# Design review: a minibinder against a Bacillus cereus group 5'-nucleotidase

Target, possibly a single domain of the enzyme: MHNWKVTGVDTHSSEHKAVVDLVNKGILEIPKTEDGKYTNIASINTKDAITKEEIVALSQKVNINPNQFNHVKTKGEFYKKLNKIIEKM

Starting binder, 92 residues: SLPDGVPNALDAGDPNKIRHVFLQLGPLSVLIKLRGRRVRRILFMVNGQKERFSRRNKRRLIRAIRRALRRNRRDFFLRVRARVALRAAKRA

In silico complex, binder last:
Amino acid sequence: MHNWKVTGVDTHSSEHKAVVDLVNKGILEIPKTEDGKYTNIASINTKDAITKEEIVALSQKVNINPNQFNHVKTKGEFYKKLNKIIEKM
Amino acid sequence: SLPDGVPNALDAGDPNKIRHVFLQLGPLSVLIKLRGRRVRRILFMVNGQKERFSRRNKRRLIRAIRRALRRNRRDFFLRVRARVALRAAKRA
């Protein structure tokens, strides 16, 4: 079991839930920790900017038009919307 | 830890819980909608594009996925089954 956490929002937020859901679905991969570090807790910060490259990669992974995400700026916004769309599929 | 693309099947205990599970099996990707342990829908993709499978190959893959989910087995079993399904998809 990987040690990881979501940062940038509290544990009750819809963005936190979306990240956890995407990881549990197997769609979002937990960042790998570097070997030899005792602080090897991988983290996903919802306040980080989302890149066009990640939008395209994850959208293609699940066959969603990346244009659905033209308005998102942060990872949290992206993951929240992505998870919502997947759950309607 | 569980292998890449194989989620922990232990969370399948709630018979009414709807879940989505994504499996990456080489070039074959599978997005599965589950209700408890019941497969409700499967979307098959090769290199990010939707693929059609014959009815026979869909049944074979569905059975393999259900078996893997029940047994909570490592991804080696799923990789073997996915390779068979992928070969069949290439012929279609």

The site took in the target's helical Asn24 and Lys25, the adjoining Gly26 and Ile27, the stretch from Gln60 to Asn63, and the C-terminus from Ile86 to Met89. Every structure here was predicted, and each binding verdict came from scoring those models, not from measurement.

The binder initially presented three strands. On the first, His20 lay against target Lys25, Ile86 and Glu87 and hydrogen-bonded to the Ile86 backbone. Binder Phe22 made a backbone-to-backbone hydrogen bond with target Lys25 and contacted Gly26, Ile27, Lys61 and Val62. Binder Leu31 and Arg41, on the second and third strands, met target Met89, while binder Met45 rested against target Val62 and Asn63.

Swaps refer to the binder, and each variant was built on and compared with the incumbent, the best design up to then.

## The strand face

With F22R, L31A and R41L, predicted binding was weaker. The variant could not be placed reliably on the target. It had lost the Phe22 ring, most of the Leu31 side chain and the Arg41 group that bonded to the target's Met89 backbone, and any of these could have mattered.

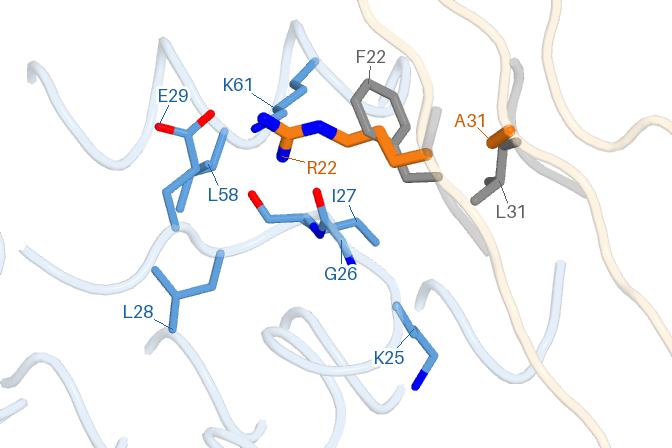
F22R and L31A laid onto the earlier pose near target Lys25, Ile27 and Lys61, with old side chains gray, new ones orange and target residues blue. Each close-up shows one of several predicted models, with close polar atoms joined by dashes; only those that persist from model to model count as bonds in the text.

P7T, H20F and M45K ranked lower, also without a trustworthy pose. Loop residue Pro7 had only grazed target Asn24. Phenylalanine could not reproduce a histidine side-chain hydrogen bond, and lysine put a charge where Met45 had met target Val62, so both were plausible liabilities.

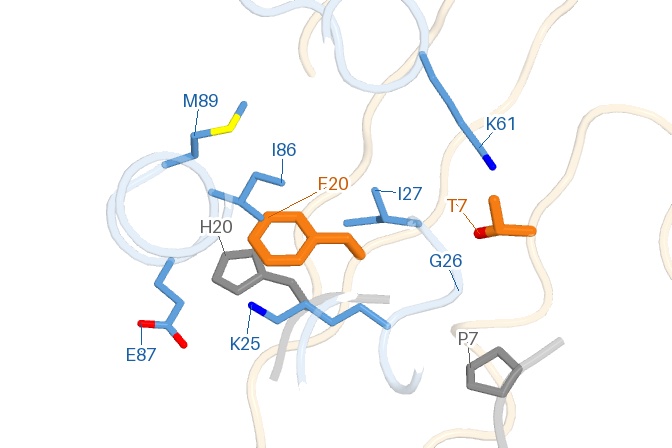
H20F and P7T, with target Lys25, Ile86 and Glu87.

The combination F22Y, K33Q and G48A was computed to be unfavorable. Its binding geometry was unresolved. Tyrosine retained a ring, Lys33 had only brushed target Met89, and Gly48 had skirted target Gln60 and Asn63, so the old contacts offered no clear explanation.

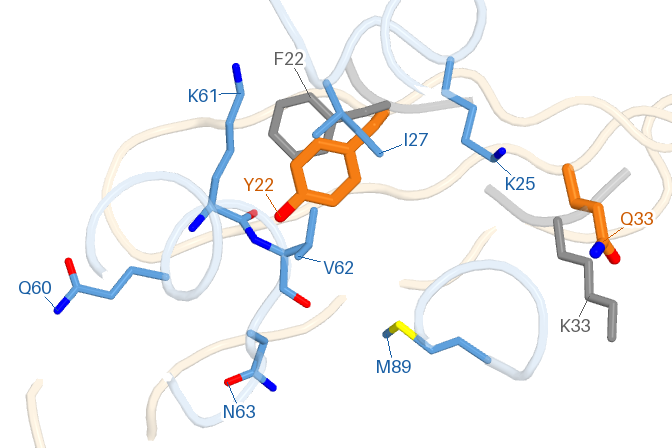
F22Y and K33Q laid onto the earlier pose, with target Lys25, Ile27, Lys61 and Met89.

Computed binding went down with H20W, F22E and G48A. No dependable complex emerged. Tryptophan may have crowded the space between target Lys25 and Ile86, or glutamate may have suited the nonpolar Ile27 surface poorly.

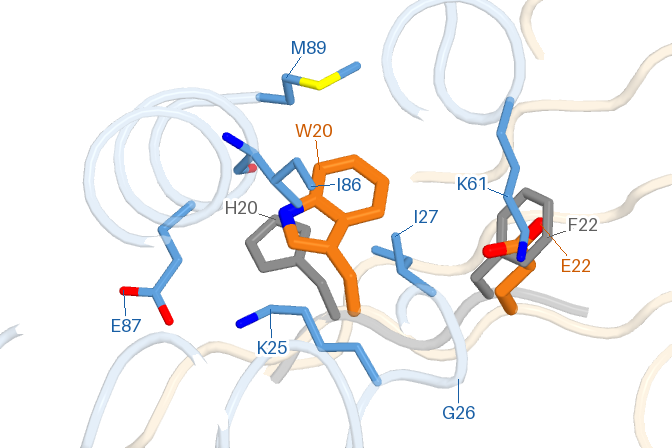
F22E and H20W laid onto the earlier pose, with target Lys25, Ile27, Ile86 and Glu87.

V21A, L31Q and R41Q were together predicted to be deleterious. The pose was again uncertain. Val21 had been marginal to target Lys25, whereas the glutamines replaced a hydrophobic neighbor of target Met89 and a long hydrogen-bond donor to its backbone. The starting design remained the incumbent.

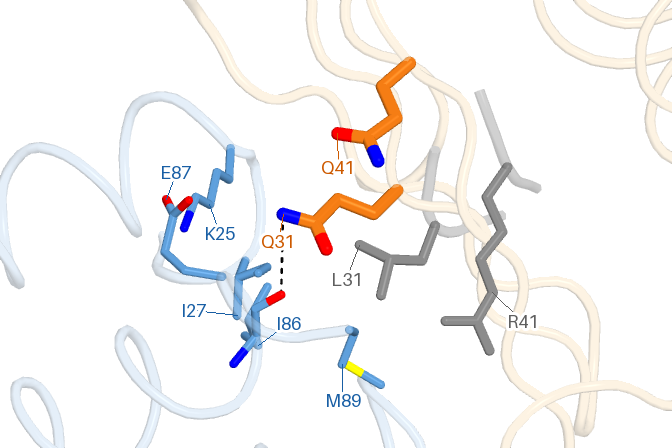
L31Q and R41Q, with target Ile86, Glu87 and Met89.

## The N-terminal loop and second helix

L2Y, K50R and F76R made predicted binding much stronger. Leu2 had lacked a steady contact, but Tyr2 lay against target Val20, a reasonable partner for an aromatic ring. Position 50 still only skimmed target Asn63, and position 76 stayed off the interface. The pose shifted: on the binder's second helix, Phe77 gained target Asn24 and Arg81 gained Gly26, while binder Met45 loosened from Val62 and Asn63. No swap was isolated as the cause, and all three entered the new incumbent.

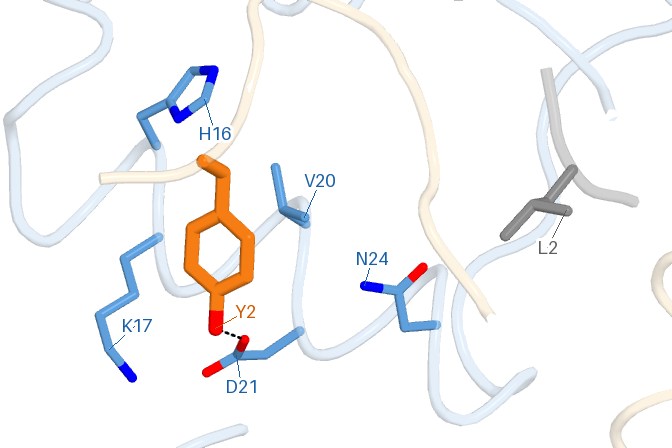
L2Y, with the old binder laid onto the new pose, near target His16, Val20 and Asn24.

V6A, A9F and R81V ranked far lower. Ala6 came just within reach of target Asn24, Phe9 lost alanine's faint contact there, and Val81 no longer reached target Gly26. In the altered pose, binder Phe77 left Asn24 and Met45 returned to Val62. A short, β-branched valine may have served this helical position less well than arginine.

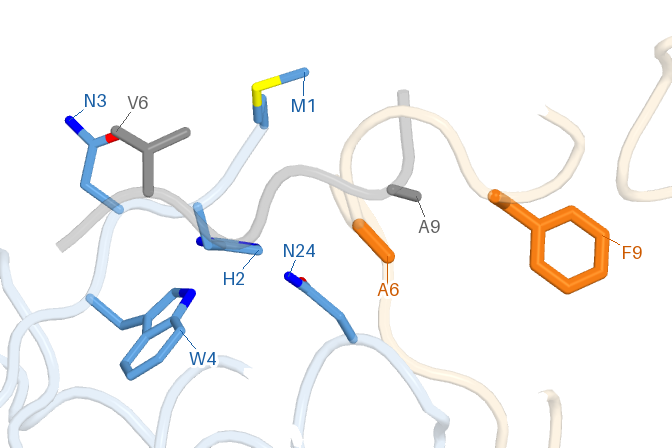
A9F and V6A, with target Met1 through Trp4 and Asn24.

## Around target Gly26 and Ile27, and the neighboring loops

G5Y, F22Y and L43M were predicted to be neutral overall. Tyr22 kept phenylalanine's backbone bond to target Lys25 and its contacts with Gly26, Ile27 and Lys61, suggesting that either ring fitted this pose. Tyr5 newly engaged target His2, Trp4 and Val20, with a backbone bond to His2, and Met43 firmed up light contacts with target Val62, Asn63 and Met89. The added contacts brought no evident advantage, and the incumbent stayed.

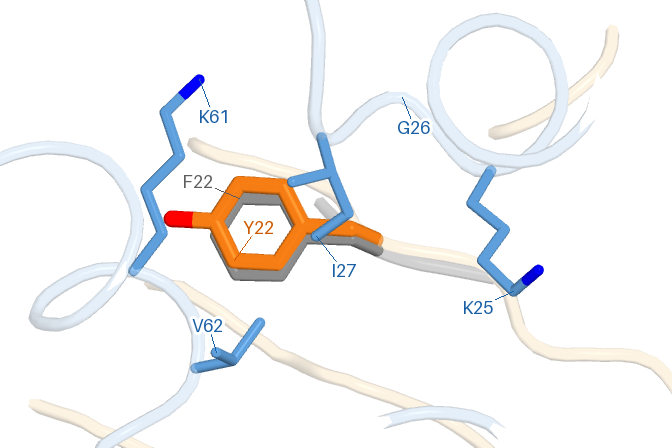
F22Y, with target Lys25, Gly26, Ile27 and Lys61.

Computed binding fell sharply with F22N, G48Y and F77I. Asn22 held the backbone bond but lost target Lys61, and Ile77 gave up phenylalanine's contacts with target Val23 and Asn24. Tyr48 reached target Gln60, and the pose moved. The two lost rings may have covered surface that smaller side chains could not.

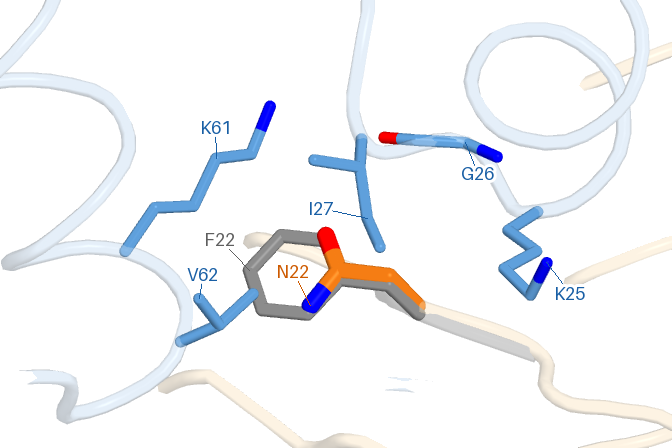
F22N, with target Lys25, Gly26, Ile27 and Lys61.

D4L, V6L and P7L left predicted binding about the same. Leu6 found target Val20, Leu4 dropped a faint contact with target Trp4, and Leu7 grazed target Asn24 but no longer Val23. Binder Asp75 also gained a hydrogen bond to target Tyr38. A greasier loop appeared to offer no net benefit, and these swaps were not kept.

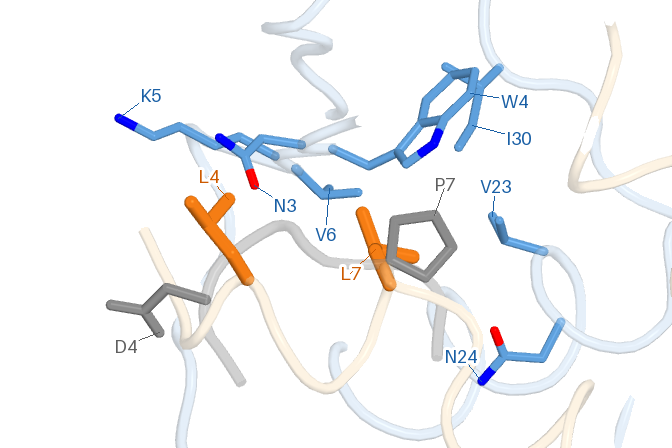
P7L and D4L, with target Trp4, Val23 and Asn24.

The variant carrying F22M, R41V and M45Y was computed to be strongly unfavorable. Met22 kept the backbone bond but lost target Gly26, and Val41 could not supply arginine's hydrogen bond to the target's Met89 backbone. Tyr45 only skimmed target Gln60 through Asn63 in a shifted pose. Glycine leaves the backbone exposed, and a flat ring may have covered it better than methionine did.

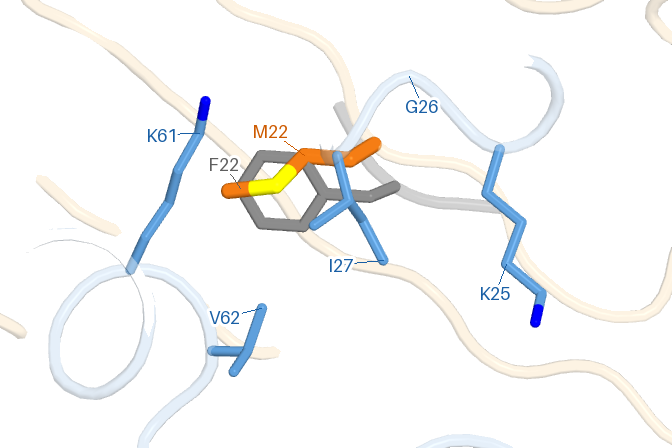
F22M, with target Gly26, Ile27 and Lys61.

## The target's two ends and the surface near Asn24

With P3L, E51Q and F77R, computed binding went up. Pro3 had made no steady contact, whereas Leu3 rested against target Trp4 and formed a backbone-to-backbone hydrogen bond with it. Leucine has the backbone NH that proline lacks, which may have allowed the pairing. Binder Tyr2 gained target Ile41, and position 51 stayed clear of the target. Arg77 traded phenylalanine's firmer contacts for light ones with target Trp4, Val23 and Ile30, so that ring was dispensable here. This variant became the incumbent.

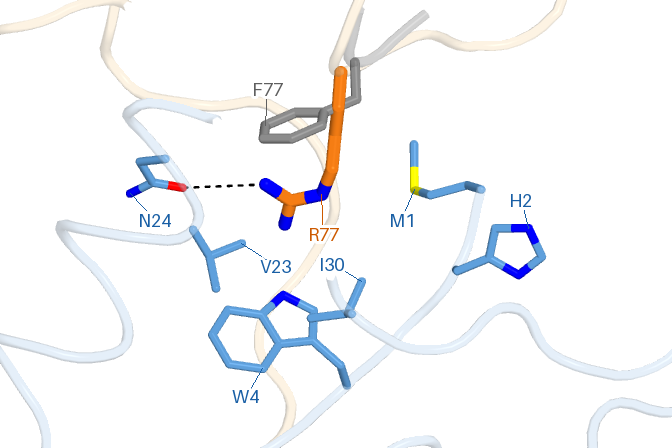
F77R, with target Trp4, Val23, Asn24 and Ile30.

Predicted binding was weaker after Q24R, R41K and Q49R. Lys41 kept the positive charge but lost the hydrogen bond to target Met89 and hardly reached it, hinting that arginine's length and geometry mattered. Position 24 remained marginal to target Lys61, and position 49 made no steady contact. Binder Leu3 also lost its backbone bond to target Trp4, and new bonds from binder Asn8 to Asn24 and Lys33 to Glu87 evidently did not compensate.

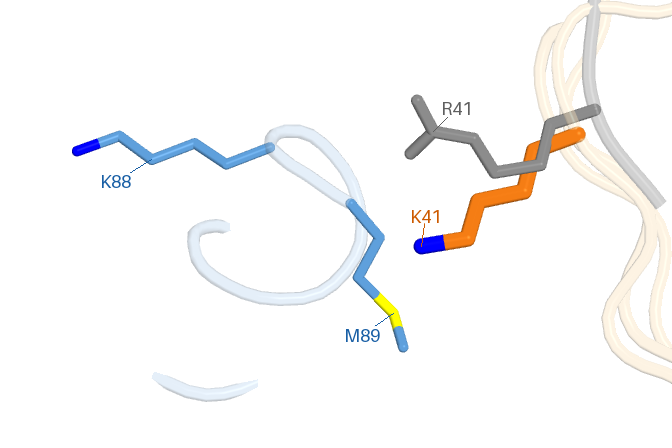
R41K, with target Lys88 and Met89.

P7Q, M45L and R77Y ranked lower. Tyr77 lay against target Val23 and bonded to its backbone, and Leu45 settled against target Asn63. However, Gln7 lost proline's contact with target Asn24, binder Leu3 came away from Trp4, and binder Tyr2 moved from Ile41 to Trp4. Rearrangement of the N-terminal loop may have outweighed the local gains.

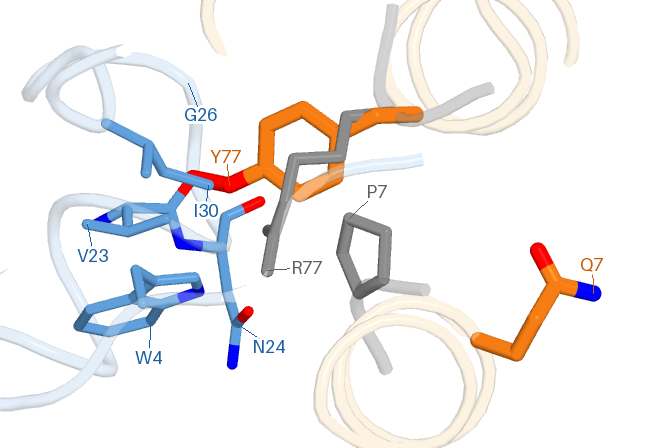
R77Y and P7Q, with target Trp4, Val23 and Asn24.

L3M, K33Y and R41Q were predicted to be highly deleterious. Met3 lost the backbone pairing with target Trp4, and both Tyr33 and Gln41 gave up hydrogen bonds to the target's Met89 backbone. Tyr33 bonded to target Ile86 instead, perhaps displacing binder His20, which lost its hold there. Binder Leu31 also left Met89, so both ends of the interface were disturbed.

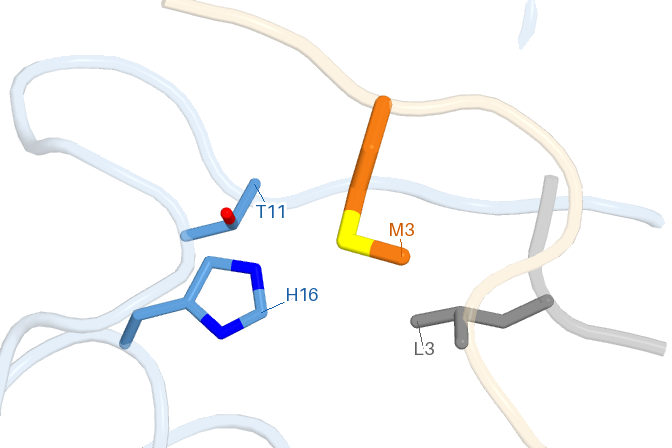
L3M, with the old binder laid onto the new pose, near target Thr11 and His16.

D4I, P7T and H20K gave much weaker predicted binding. Lys20 kept histidine's neighbors and formed a salt bridge with target Glu87, but its backbone-directed hydrogen bond moved from Ile86 to Glu87. Thr7 lost target Asn24, and Ile4 lost a faint contact with target Met1. An exposed salt bridge often contributes little, and this one did not rescue the combination.

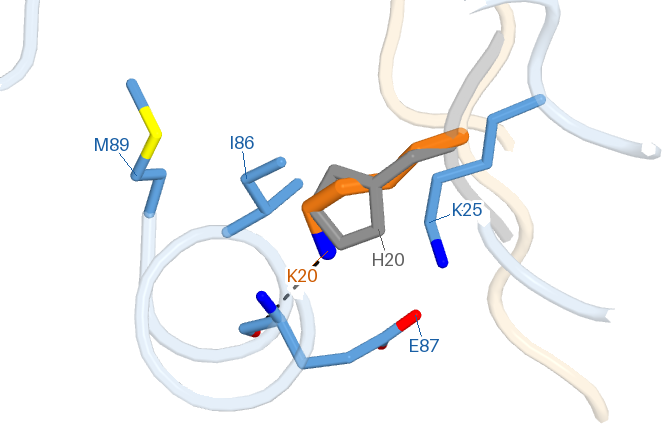
H20K, with target Lys25, Ile86 and Glu87.

## What the target wants

The best design carried L2Y, P3L, K50R, E51Q, F76R and F77R. It ranked far higher than the start, with a confidently predicted interface.

Final sequence: SYLDGVPNALDAGDPNKIRHVFLQLGPLSVLIKLRGRRVRRILFMVNGQRQRFSRRNKRRLIRAIRRALRRNRRDRRLRVRARVALRAAKRA

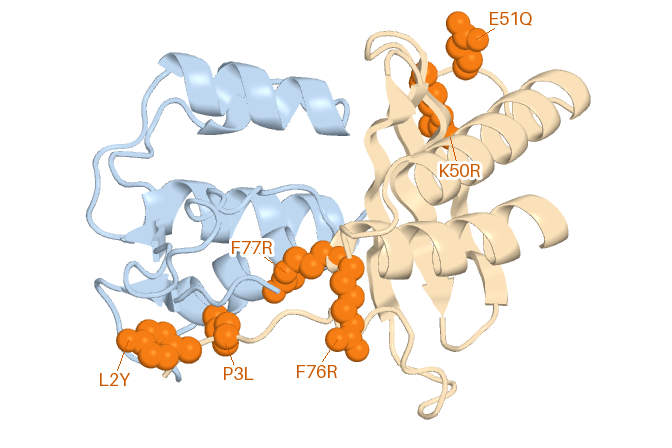
The final complex, with the target pale blue, the binder pale orange and side chains that differ from the start as orange spheres.

The predictions favored a binder that engaged both ends of the target while keeping a backbone bond to Lys25 between them. Since swaps always came in groups, the preferences at individual positions remain inferences.

In the middle, the models favored an aromatic ring at binder position 22 over target Gly26, Ile27 and Lys61, with long Arg81 also reaching Gly26. At the target's C-terminus they favored binder His20 bonding to the Ile86 backbone, hydrophobic Leu31 against Met89, and Lys33 and Arg41 donating to the Met89 backbone. In the binder's N-terminal loop they favored aromatic Tyr2 against target Lys5 and Ile41, Leu3 paired with Trp4, and Pro7 beside Asn24, although leucine at 7 was tolerated in one combination.

The changes to avoid, on these predictions, were removing the ring at 22, replacing His20 or Arg41, shortening Arg81, and pulling Leu3 from target Trp4. Every variant that did so ranked lower, even when it gained contacts elsewhere.